Target, an IrrE N-terminal-like domain-containing protein from Brevibacterium: MHHPWRELRERGDGVVLHFTRFNDTRVAATNGNNAIWLDQDLLQVERRCAIQHEQAHIDLGHTNCDDPREEQAARRLTAQKLIHWDALVDVFKWAHTAFEAADELWVTPEVLEDRLRFLLPHEKGLLRLIGASRHA

Starting nanobody, numbered sequentially along its chain: QVQLVESGGGLVQAGGSLRLSCGASGTTISGATMGWYRQASGKQRELVASITSGGNTRYADSVKGRFTISRDNAKNTVYLQMNSLKPEDTAVYYCKAKEYEGLSLYLYWGQGTQVTVSS

At the site, the binder's CDR3 paired its backbone with target residues T25 to T30, mostly a strand, and reached toward the target's H53, H57 and H62. CDR1 and CDR2 met a helical patch bearing the target's F99, P109, E110 and E113. All structures and binding outcomes here were computed, not measured. Mutated positions are the binder's, and the residues they touch are the target's.

With the starting design as the baseline, candidate 1 changed CDR3: G to F at position 102, Y to S at 106 and L to T at 107. G102 had grazed H57, C65 and E71, Y106 lay against T25 and R26, and L107 against V27, with a backbone bond to T25. Predicted effect on affinity, all three mutations: strongly detrimental. No reliable pose emerged, so crowding at 102 and lost packing along the strand remained guesses.

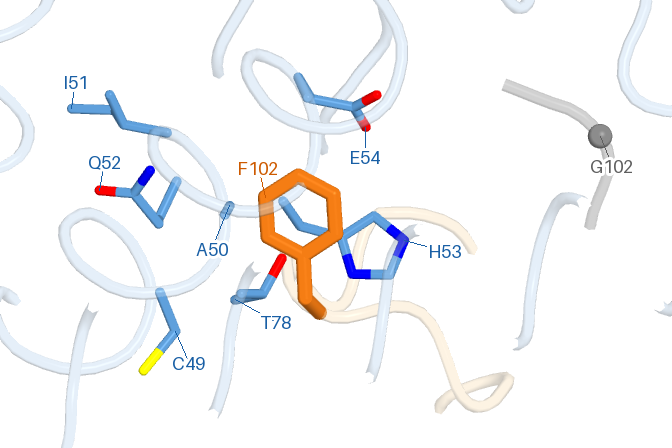
G102F laid onto the earlier pose near target A50, H53 and E54, with the old side chain gray, the new one orange and target residues blue. Here and below, any dashes link polar atoms that lie close in one sampled model; a bond that most other predictions lack is treated as absent in the text.

Candidate 2 changed L to A at position 103. L103 had bonded backbone to backbone with T30 and nestled among T30, H57, H62, T63 and C65. Note: this mutation was expected to weaken the complex greatly. A103 touched only H57 and lost the T30 bond, and the binder's S104 left A29. A methyl group was probably too small to anchor the loop.

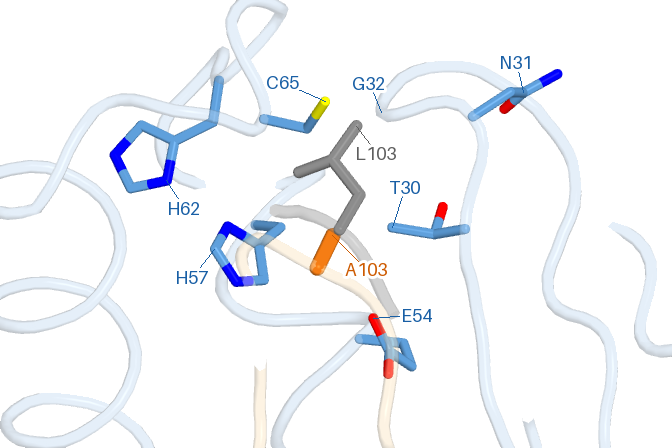
L103A with target T30, H57, H62 and C65.

Candidate 3 changed the same pocket-filling L to Q at position 103. Owing to this mutation, the modelled complex weakened sharply. Q103 still met T30, H57 and H62, but lost T63, C65 and the backbone bond to T30. Glutamine apparently occupied the pocket without holding the backbone in place.

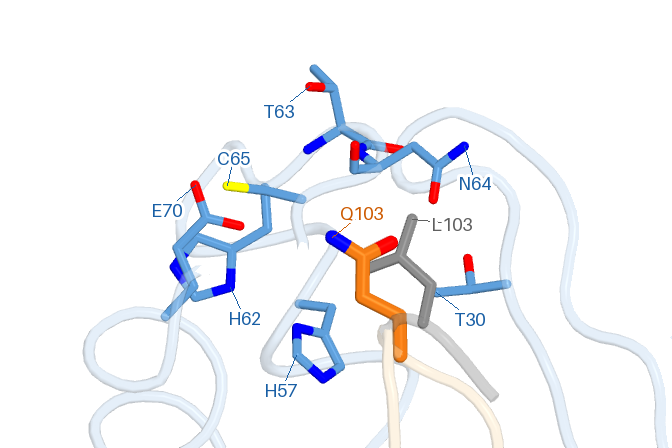
L103Q with target T30, H57, H62 and T63.

Candidate 4 changed CDR2: T to N at position 52 and R to F at 58. T52 had touched P109 and hydrogen-bonded to E113, while R58 rested on F99. Predicted effect on affinity, both mutations: strongly detrimental. The binder could not be placed with confidence, leaving the cause unresolved.

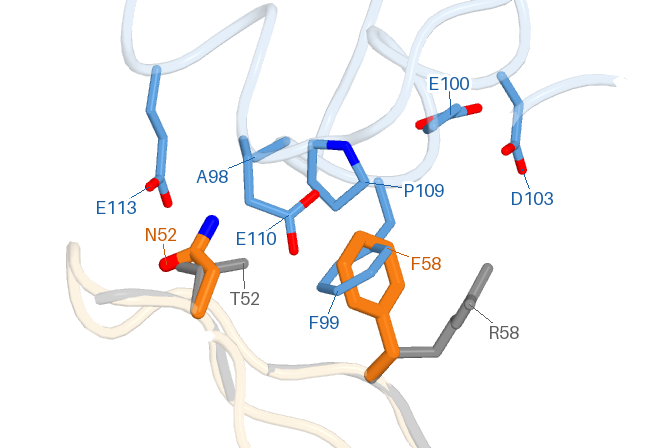
T52N and R58F laid onto the earlier pose, with target F99, P109 and E113.

Candidate 5 changed L to H at position 105. L105 had lain against V27 and A28 and bonded to both through its backbone. Note: this mutation was expected to weaken the complex severely. No dependable pose was found. A polar ring likely suited these nonpolar neighbors poorly, unsettling the strand pairing.

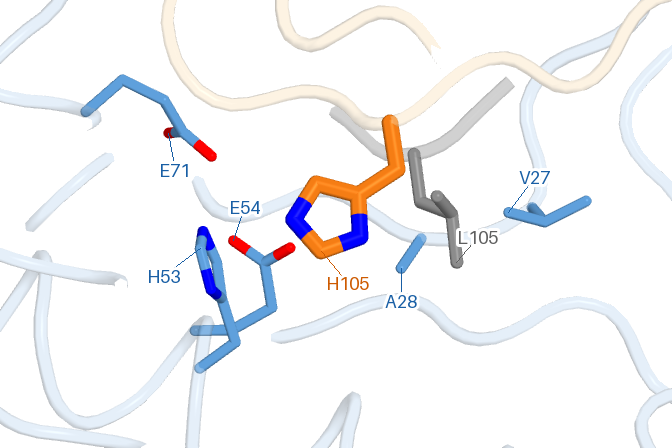
L105H with target V27, A28 and H53.

Candidate 6 changed G to F at position 102 and S to D at 104. G102 had brushed H57, C65 and E71, and S104 touched R26 and A29. Owing to the pair, the predicted complex weakened greatly. The pose was uncertain, as in the earlier candidate with F102. A lack of room there was plausible but never tested alone.

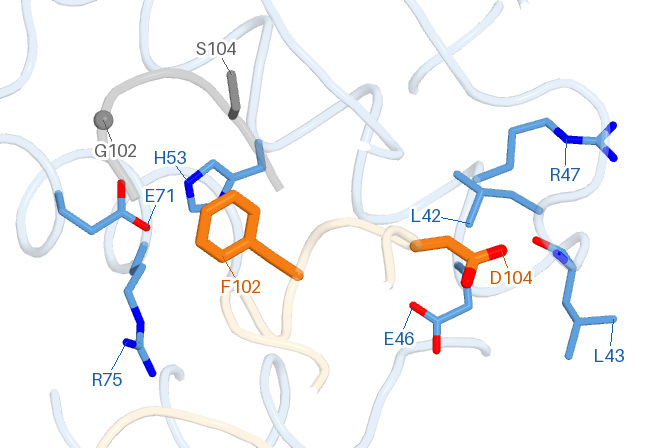
G102F and S104D laid onto the earlier pose, with target E46, H53 and E71.

Candidate 7 changed Y to W at position 100, in CDR3. Y100 had rested against H53 and E71. Predicted effect on affinity, this mutation: beneficial. W100 kept both and added A50 and E54, although the binder's K98 lost its packing against E46. The broader indole probably covered the helix face better. This became the baseline.

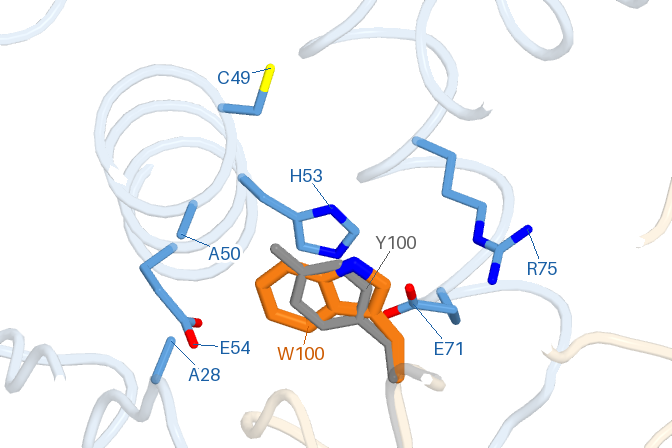
Y100W with target A50, H53, E54 and E71.

Candidate 8 changed N to D at position 56 and E to R at 101. N56 had touched A98 and hydrogen-bonded to E113, while E101 had no lasting partner. Note: the pair was expected to strengthen the complex. D56 settled against T97, A98 and F99, bonding to the A98 backbone, and R101 grazed D66. The binder's S53 gained a hydrogen bond to E113 as its T52 drew away. Better CDR2 seating or a friendlier charge near D66 could have explained the gain. Both mutations entered the baseline.

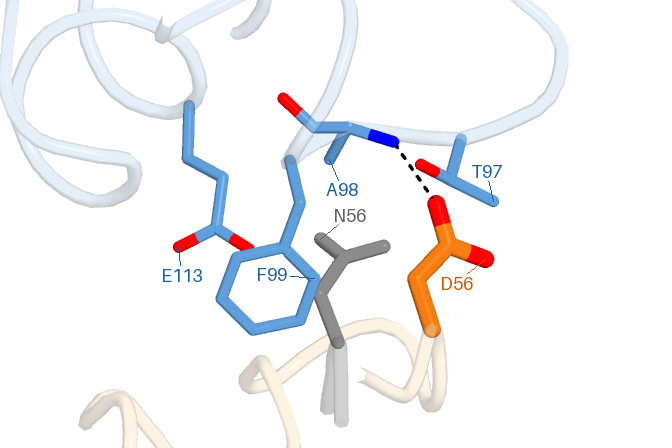
N56D with target T97, A98, F99 and E113.

Candidate 9 changed S to Y at position 53 and D to R at 56. S53 had hydrogen-bonded to E113, and D56 held T97 to F99. Owing to these mutations, the modelled complex weakened sharply. Y53 reached R75, E110 and D114, and R56 formed a salt bridge with E113. However, position 56 lost its A98 backbone bond, and the binder's S50, T52 and position 56 all left F99. The bulkier residues may have unseated CDR2.

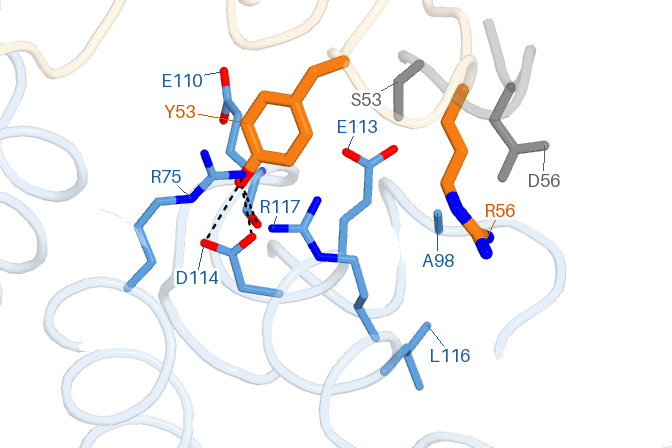
S53Y and D56R with target R75, A98, E113 and D114.

Candidate 10 changed T to D at position 52, K to R at 96 and Y to R at 108. These had touched F99, E46 (faintly) and T25, respectively. Predicted effect on affinity, the three together: strongly detrimental. The pose shifted. D52 paired with R117, R96 with E46, and R108 stayed on T25, but binder contacts with F99, E110 and E113 were lost. The new salt bridges apparently could not compensate.

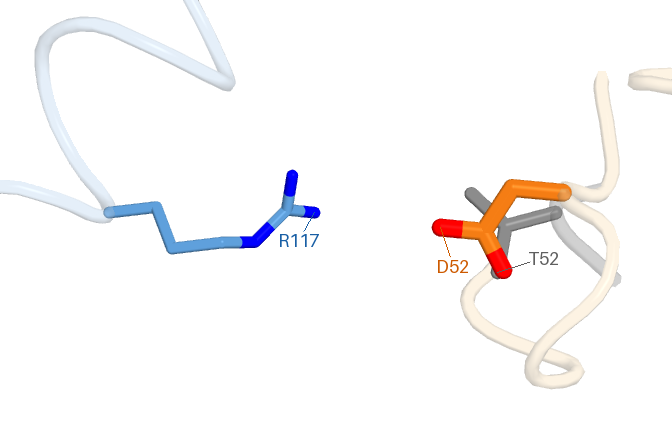
T52D with target R117, the old binder laid onto the new pose.

Candidate 11 changed R to Y at position 58, W to L at 100 and R to K at 101. R58 had held F99 and formed a salt bridge with target D103, W100 covered A50, H53, E54 and E71, and R101 grazed D66. Note: this set was expected to weaken the complex greatly. Y58 kept only packing against F99, L100 touched just E71 and R75, and K101 still grazed D66. Losing the indole or the polar bonds at 58 could each have been costly.

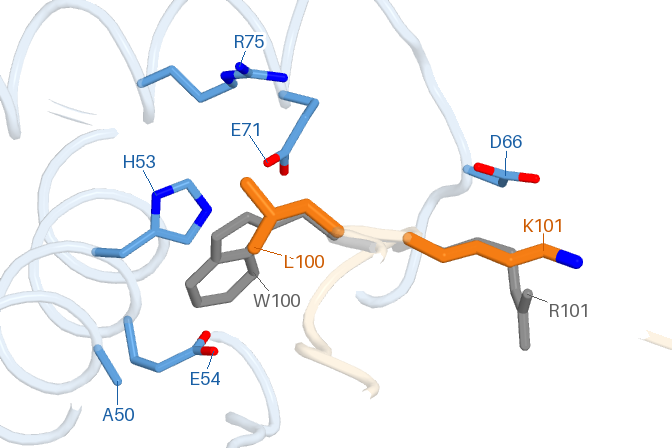
W100L and R101K with target A50, H53, E54 and D66.

Candidate 12 changed T to V at position 33 in CDR1, S to G at 53 and L to R at 103. T33 had contacted F99 and E110, S53 bonded to E113, and L103 sat among T30, H57 and H62 to N64. Owing to the three mutations, the predicted complex strengthened. V33 lay against P109 and E110, and G53 kept a backbone bond to E113. R103 preserved the T30 pairing and added hydrogen bonds to the backbones of T30, T63 and N64, plus one from its own backbone to E71. Its long chain and polar tip plausibly suited the pocket, though no mutation could be credited alone. All three entered the baseline.

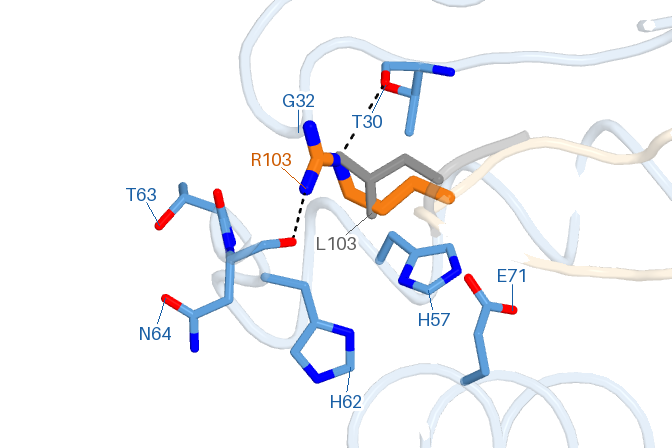
L103R with target T30, H57, H62, T63 and N64.

Candidate 13 changed R to Y at position 103, where arginine had bonded to T30, T63, N64 and E71. Predicted effect on affinity, this mutation: essentially none. Y103 kept the T30 pairing, lay against H57 and H62, and hydrogen-bonded to E70 and the backbone of T63 to C65. Positive charge therefore seemed dispensable. The baseline stood.

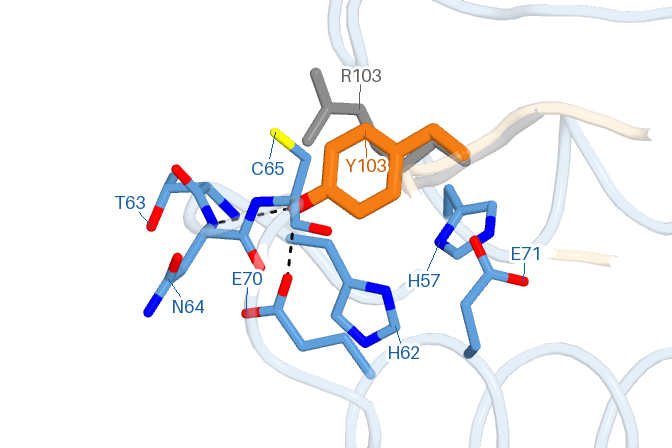
R103Y with target H57, H62, T63, N64 and E70.

Candidate 14 changed T to V at position 57 and R to K at 103. T57 had only brushed F99, while R103 spanned T30 to the H62 loop. Note: the pair was expected to leave the complex about unchanged. V57 remained peripheral. K103 lost H62 and T63 but kept bonds to T30, N64 and E71, which apparently sufficed. Neither mutation was kept.

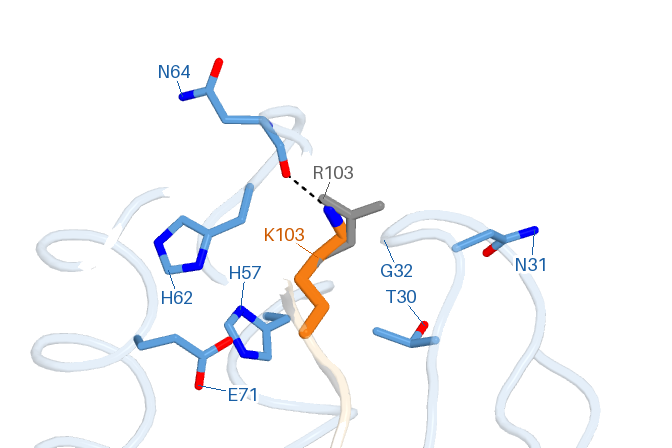
R103K with target T30, G32, H57 and N64.

Candidate 15 changed G to S at position 53, D to N at 56 and W to S at 100. G53 had bonded to E113, D56 held T97 to F99, and W100 covered A50, H53 and E54. Owing to these mutations, the modelled complex weakened severely. No credible pose remained. Since S53 and N56 had both appeared in well-placed designs, losing the large ring was the likeliest cause.

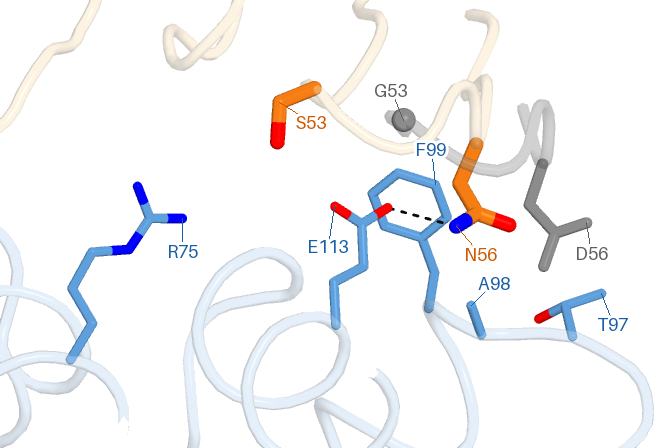
G53S and D56N with target T97, A98, F99 and E113.

Candidate 16 changed V to T at position 33 and K to F at 98. V33 had touched P109 and E110, and K98 formed salt bridges with E46 and E110. Predicted effect on affinity, both mutations: negligible. T33 made a backbone bond to E110, F98 lay against V27, L42 and E46, and the binder's K96 took up a salt bridge with E46. These contacts may have offset the lost bridges. The baseline stood.

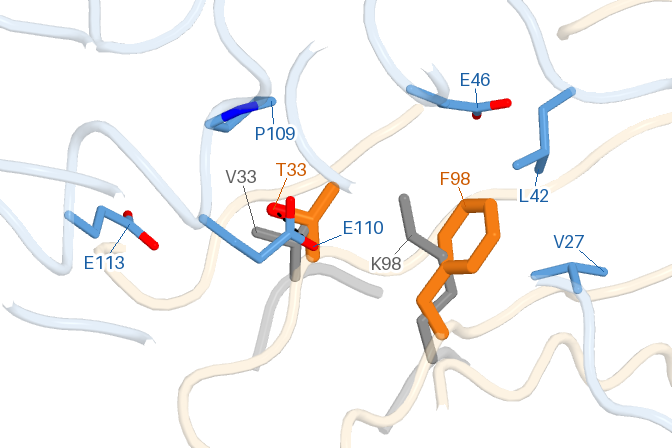
V33T and K98F with target V27, L42, E46 and E110.

Candidate 12 was the best overall, with a confidently modelled interface and far better predicted binding than the start. It carried V33, G53, D56, W100, R101 and R103.

Final sequence: QVQLVESGGGLVQAGGSLRLSCGASGTTISGAVMGWYRQASGKQRELVASITGGGDTRYADSVKGRFTISRDNAKNTVYLQMNSLKPEDTAVYYCKAKEWRGRSLYLYWGQGTQVTVSS

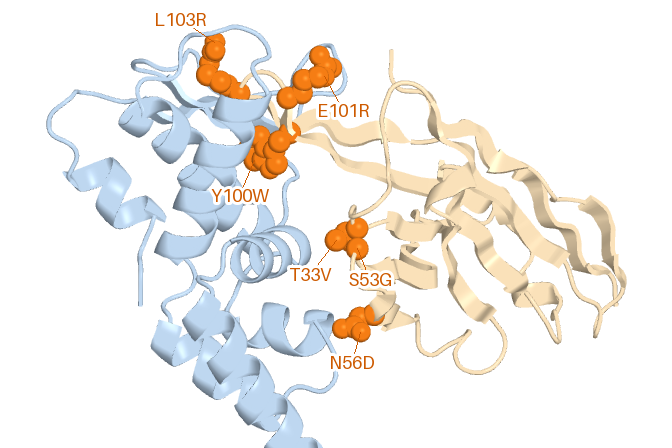
The final complex, target pale blue and binder pale orange, with side chains that differ from the start as orange spheres.

The predictions favored a CDR3 paired with target T25 to T30 through binder positions 103, 105 and 107, with a nonpolar leucine at 105. They favored a broad aromatic at 100 against target A50, H53 and E54. Position 103 needed a sizeable side chain that preserved the T30 backbone bond: arginine, tyrosine and lysine served comparably, and leucine also held it. In CDR2, they favored small residues at 52 to 54 beside target E113, with D56 and R58 around target F99, though this evidence came from combined mutations. Positions 33, 57 and 98 appeared more tolerant.

The predictions argued against alanine or glutamine at 103 and histidine at 105. Less directly, they disfavored phenylalanine at 102, smaller nonaromatic residues at 100, and new salt bridges gained at the cost of the contacts around target F99.